The target is a DUF2789 domain-containing protein from Gammaproteobacteria.

Target sequence: MDRSNHTLACLFSQLGLDNKDTYINDFINKNKGIPADIHLANAGIWNQSQAEFLTQAIAEDSDWAEVVDSLDNLLR

Starting nanobody, numbered sequentially along its chain: QVQLQESGGGLVQAGGSLRLSCAASGTFSSILEDGWYRQAPGKERELVASIILGEFTNYADSVKGRFTISRDNAKNTVYLQMNSLKPEDTAVYYCAVKAYPSRRSREGDWYWGQGTQVTVSS

Structure prediction before any mutation:
């Protein structure tokens, strides 16, 4: 798959979230502060399906891995 | 690996303008977040403005409408245009960048400038 087309908005849509710029910006600002010792998927802000997707995207080095890493870093 | 060089601070009269620049150099892959922070004496460092992924801008309420953050990707430089300056804006202003140090990195690192003094006289 072409990784260059996976944007943060695409990820939010894939997670079943609103993908408008204002929503994404608000989401990041509201949820910043995940402790360094907590994995993204275990941060307590995700439902079960979202957590599973995030875990698999990283563990399997999927086409989503780069944008998930970006979100992870932005939330810390 | 990333070094930040701030410039543009100084003394200015109330109502005046300054433009801060922060040039990034060194080896890094992609930028996650750019920001300007400030710290007045006896106060905690606070966010002034940020750009997330080069797209999403954020401003502190106290500067909204007066300050503008922008980025020139060709120069790897982030700017803070400060208009209608007030004595309350007096602080040391710090540039901060969160960036991946390499394409293989999965953790972004924060890099900070040394700070530039902005003093607004009444």
């Amino acid at each position: 798959m072409d990784r260059s087309n996976h944007t943060l908005a695409c990820l939010f849509s894939q997670l079943g979230l609103d993908n408008k710029d204002t929503y994404i910006n608000d989401f990041i600002n509201k949820n910043k502060g995940i402790p360094a010792d907590i994995h993204l998927a275990n941060a307590g802000i995700w439902n079960q399906s979202q957590a599973e997707f995030l875990t698999q995207a990283i563990a399997e080095d999927s086409d989503w891995a780069e944008v998930v890493d970006s979100l992870d870093n932005l939330l810390r | 690996q990333v070094q930040l060089q701030e410039s543009g601070g100084g003394l200015v009269q109330a109502g005046g303008s300054l433009r801060l620049s922060c040039a990034a150099s060194g080896t890094f892959s992609s930028i996650l977040e750019d920001g300007w922070y400030r710290q007045a004496p006896g106060k905690e460092r606070e966010l002034v403005a940020s750009i997330i992924l080069g797209e999403f801008t954020n401003y502190a309420d106290s500067v909204k409408g007066r300050f503008t953050i922008s980025r020139d990707n060709a120069k790897n430089t982030v700017y803070l245009q400060m208009n209608s300056l007030k004595p309350e804006d007096t602080a040391v202003y710090y540039c901060a960048v969160k960036a991946y140090p390499s394409r293989r990195s999965r953790e972004g690192d924060w890099y900070w400038g040394q700070g530039t003094q902005v003093t607004v006289s009444s």

Every structure here is modeled, and every binding outcome is a prediction drawn from those models, not a measurement.

## Round 1

Q: What happens when the nanobody takes N58G in CDR2 and E107Y in CDR3?

A: It is predicted to bind far better and becomes the current lead. Glycine gives up N58's hydrogen bonds to target N25 and N29, but binder S50 now bonds to N25 and framework L47 settles against N29. Removing the side chain may let the surfaces fit more closely. Position 107 only grazes target N73 before and after, though neither mutation is tested alone.

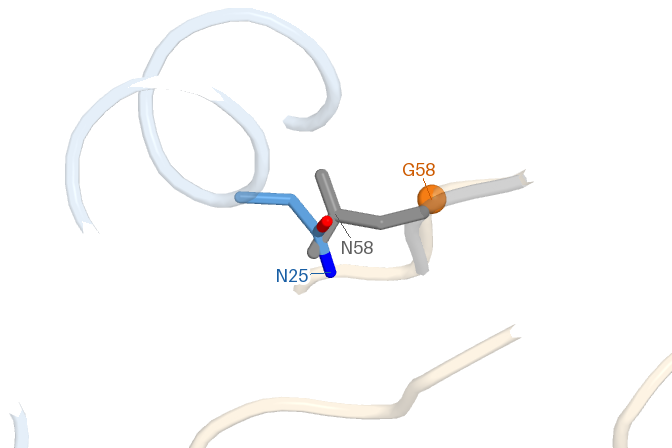
N58G near target N25, with the old binder laid onto the new pose (old side chain gray, new orange, target blue). The close-ups each come from a single predicted structure, whose polar contacts are dashed; only those that persist from model to model count as bonds in the text.

## Round 2

Q: How does the current lead respond to L32E, I52L and G108T?

A: Predicted binding is far worse. E32 loses leucine's contact with target N73 and puts a charge beside the nonpolar target L74, a plausible cost. L52 keeps isoleucine's partners, while T108 reaches N73 with its side chain in place of glycine's backbone bond.

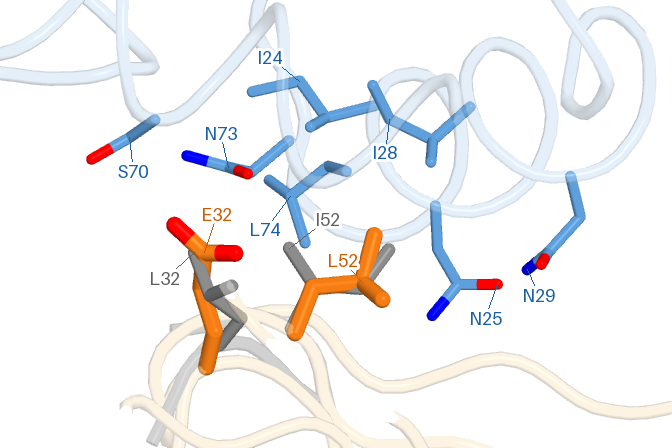
I52L and L32E among target N25, I28, S70, N73 and L74.

## Round 3

Q: What about G58N together with K98L?

A: This pair is predicted to bind far worse. Asparagine recovers its bonds to target N25 and N29, but the binder's L47 and S50 contacts from round 1 vanish, supporting the idea that position 58 needs to stay small. L98 also trades a hydrogen bond to the backbone of target N73 for packing against N73 and L74.

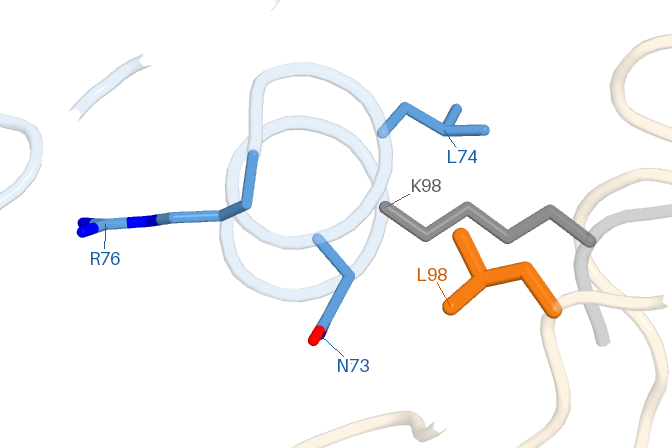
K98L beside target N73, L74 and R76.

## Round 4

Q: Where do E33Y, I52T and T57L take the design?

A: It is predicted to bind far worse, and cannot be placed reliably on the target. In the current lead, E33 forms a salt bridge with target K32, I52 rests against target N25, I28 and L74, and T57 is peripheral. Losing the charge pair or the nonpolar bulk could be responsible.

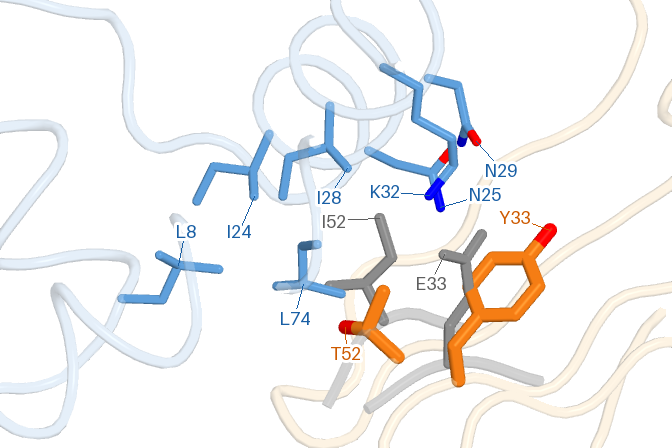
I52T and E33Y laid onto the earlier design's pose, near target I28, K32 and L74.

## Round 5

Q: What do two serines in CDR3, Y100S and G108S, do?

A: The variant is predicted to bind worse. Y100 lies against target N73 and hydrogen-bonds to it, whereas the short S100 holds no lasting contact. S108 still bonds to N73. Binder R103 and R104 find new partners, including a salt bridge from R104 to target D61, but these apparently do not compensate.

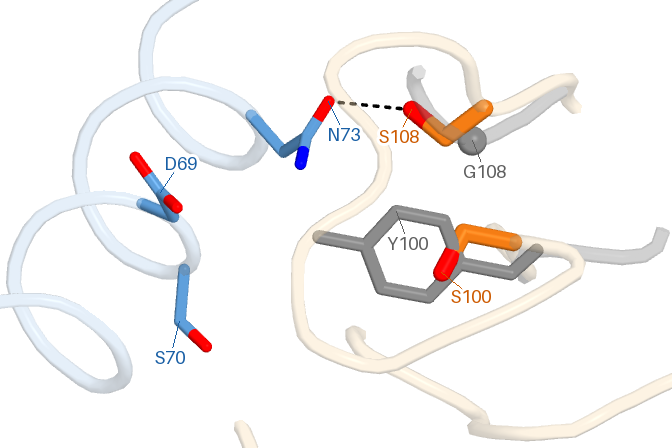
Y100S and G108S with target D69, S70 and N73.

## Round 6

Q: How does the pair L32N and F56L fare?

A: It is predicted to bind far worse, with no dependable modeled complex. L32 normally covers target S70, N73 and L74, and F56 spans target L8, A9, D21 and I24. A polar amide and a smaller side chain probably cover these patches less well.

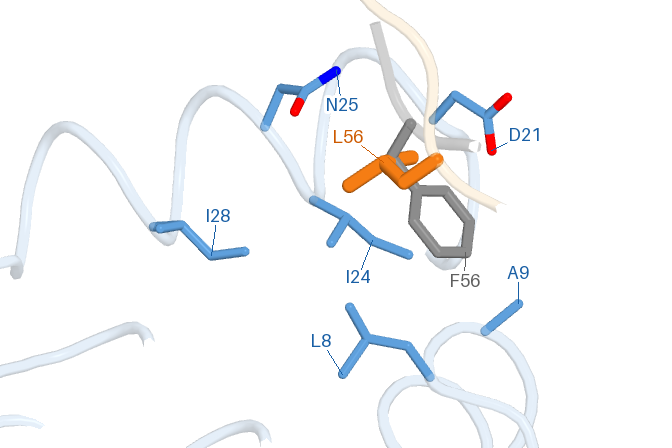
F56L near target L8, A9, D21 and I24.

## Round 7

Q: What follows from F56Y, T57K and K98Q?

A: The design is predicted to bind better, and all three mutations enter the current lead. Y56 keeps the ring's contacts and adds a hydrogen bond to the backbone of target A9. Q98 preserves the bond to the backbone of target N73 without lysine's charge, and position 57 remains peripheral. The tyrosine hydroxyl is a plausible source of the gain, but it is not isolated.

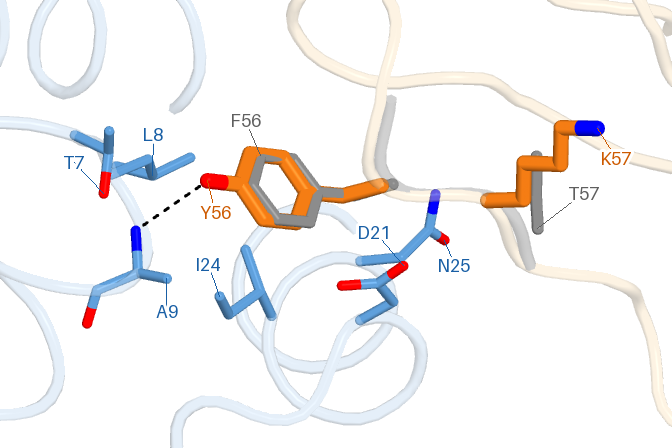
F56Y and T57K beside target L8, A9, D21, I24 and N25.

## Round 8

Q: What is the effect of three histidines, S50H, E55H and Q98H?

A: Binding is predicted to be worse. H55 replaces a close approach between two acids with a hydrogen bond to target D21, which looks favorable. However, H98 loses the bond to the backbone of target N73. The bulkier H50 still bonds to target N25 and N29, but its backbone bond goes, as does binder L47's contact with N29. These losses may outweigh the charge relief.

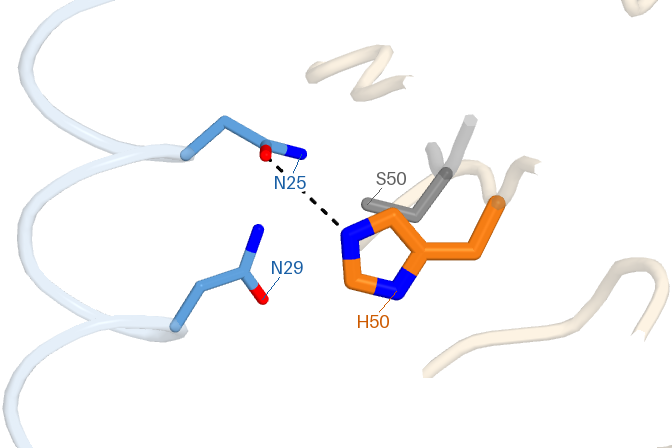
S50H with target N25 and N29.

## Round 9

Q: Suppose the mutations are E33F and L53K?

A: The result is predicted to bind far worse. F33 touches target K32 but cannot pair with its charge. K53 gains a hydrogen bond to target S70, yet loses target L8 and brings a charge close to target L74. Either mismatch could explain the drop.

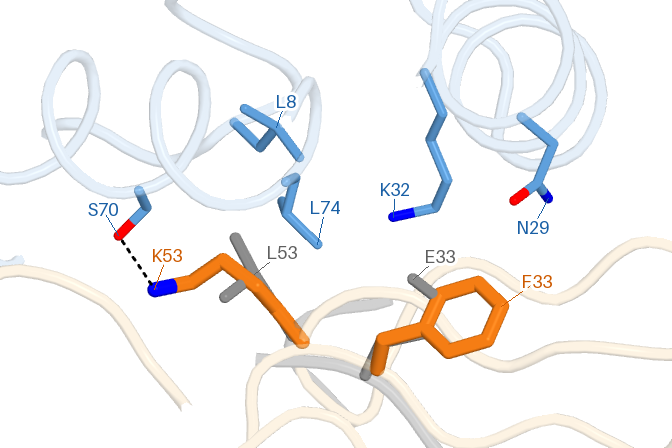
L53K and E33F among target L8, K32, S70 and L74.

## Round 10

Q: How do S50T, Y56F and Y100I compare with the current lead?

A: Together they are predicted to bind worse. Each removes a hydrogen bond to the target: position 50 to N29, position 56 to the A9 backbone, and position 100 to N73, which isoleucine only brushes. F56 keeps the ring's packing, and the cost may be shared among the three.

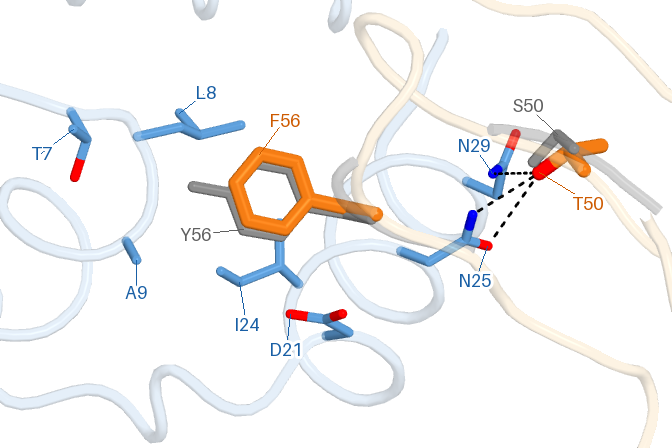
Y56F and S50T near target A9, D21, N25 and N29.

## Round 11

Q: What happens with the neighboring mutations I51L and I52E?

A: Predicted binding is far worse, and no trustworthy arrangement emerges. I51 hardly meets the target, so suspicion falls on I52E, which would bury a carboxylate against the nonpolar target I28 and L74.

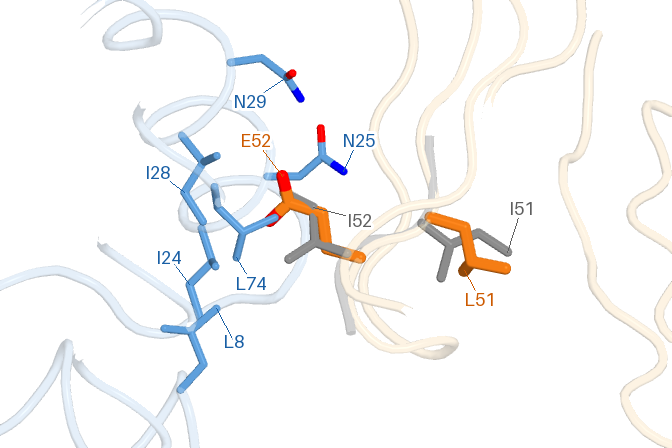
I52E and I51L laid onto the earlier design's pose, near target N25, I28 and L74.

## Round 12

Q: And L32Y combined with G58S?

A: This variant is predicted to bind far worse, and its placement is uncertain. Tyrosine may be too large for leucine's spot against target S70, N73 and L74, while serine adds a side chain near target N25. Crowding is only an inference without reliable new contacts.

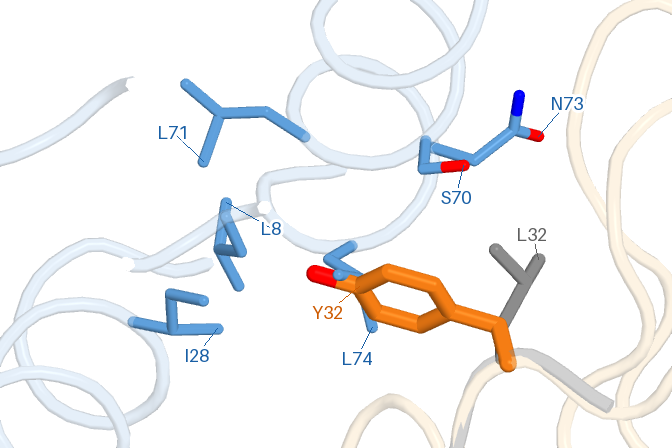
L32Y laid onto the earlier design's pose, beside target S70, N73 and L74.

## Round 13

Q: What comes of L32S, I51F and I52R?

A: The nanobody is predicted to bind far worse, again without a convincing complex. L32 and I52 both lean on target L74 in the current lead. A small polar serine and a long charged arginine would likely break up that nonpolar cluster, and the role of F51 is unclear.

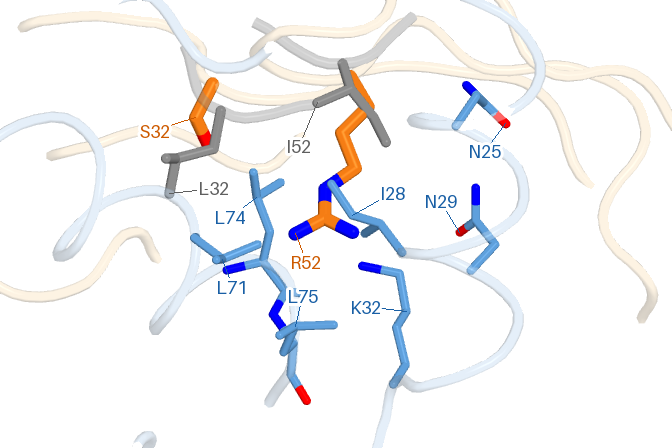
I52R and L32S laid onto the earlier design's pose, near target I28, K32 and L74.

## Round 14

Q: How does the design take E33T, K57N and W110E?

A: It is predicted to bind far worse. T33 gives up the salt bridge to target K32 and merely skims target L74. Position 57 stays marginal, and E110 loses tryptophan's faint contact with K32. The missing salt bridge is the most visible candidate, although W110 might also support the binder's own loop.

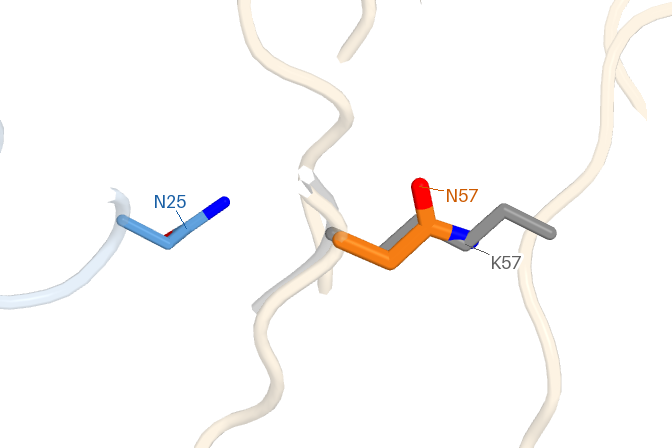
K57N beside target N25.

## Round 15

Q: What do G58L and Y100A change?

A: They make predicted binding far worse. The nanobody shifts on the target, with L58 pressing against target N25 while binder S50 loses its bonds there and L47 leaves target N29. Alanine also cannot maintain tyrosine's hold on target N73. Both losses echo earlier rounds, so both mutations may contribute.

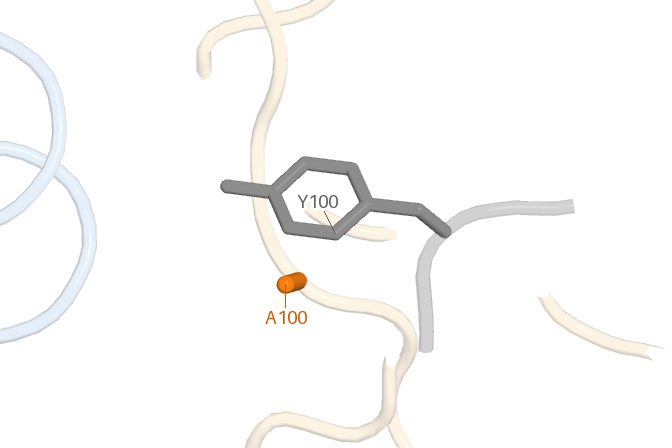
Y100A, with the old binder laid onto the new pose and no target residue close enough to draw.

## Round 16

Q: What if Y56F, K57T and G58N restore the starting residues along this stretch?

A: The design is predicted to bind far worse. F56 loses contact with target A9. N58 again bonds to target N25 and N29, and again binder L47's contact and S50's backbone bond disappear. Round 10 also carries Y56F and falls less, which hints that G58N matters here.

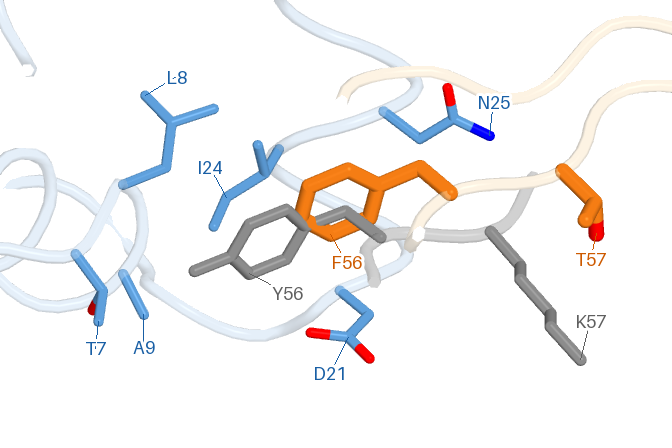
Y56F and K57T with target L8, A9, D21, I24 and N25.

## Round 17

Q: How do L53I and Q98S turn out?

A: They are predicted to bind worse than the current lead. Leucine reaches target L8, S70 and L74, whereas isoleucine, branched nearer the backbone, retains only L74. Serine seems too short to make glutamine's bond to the backbone of target N73.

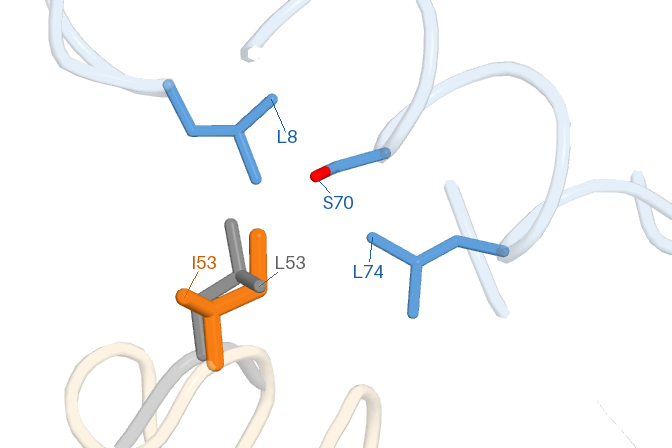
L53I near target L8, S70 and L74.

## The resulting design

The best design is the lead from round 7, carrying F56Y, T57K, N58G, K98Q and E107Y. It is predicted to bind far better than the starting nanobody, with a confidently modeled interface.

Final sequence: QVQLQESGGGLVQAGGSLRLSCAASGTFSSILEDGWYRQAPGKERELVASIILGEYKGYADSVKGRFTISRDNAKNTVYLQMNSLKPEDTAVYYCAVQAYPSRRSRYGDWYWGQGTQVTVSS

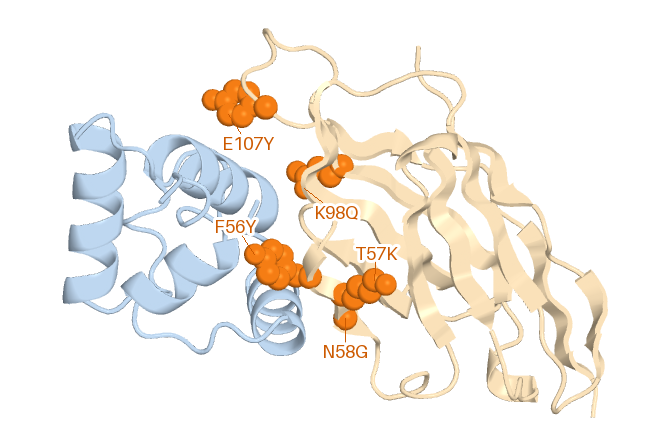
The whole final complex, with the target pale blue, the binder pale orange and side chains that differ from the start as orange spheres.

## What this target wants

Every round combines mutations, so preferences at single positions are inferences. The predictions favor a nonpolar center of binder L32, I52 and L53 around target L74, extending to L8 and I28. Beside it they favor an acid at binder position 33 to pair with target K32, and tyrosine at 56 to cover target L8 and I24 while bonding to the A9 backbone.

Near target N25 and N29, the models prefer glycine at 58, which appears to make room for binder S50 and L47. Around target N73, they prefer hydrogen bonds from a long polar Q98, the Y100 side chain and the G108 backbone.

The predictions argue against charged or polar residues in the nonpolar center, removing the acid at 33, shortening 98 or 100, and adding a side chain at 58, even one that makes hydrogen bonds of its own.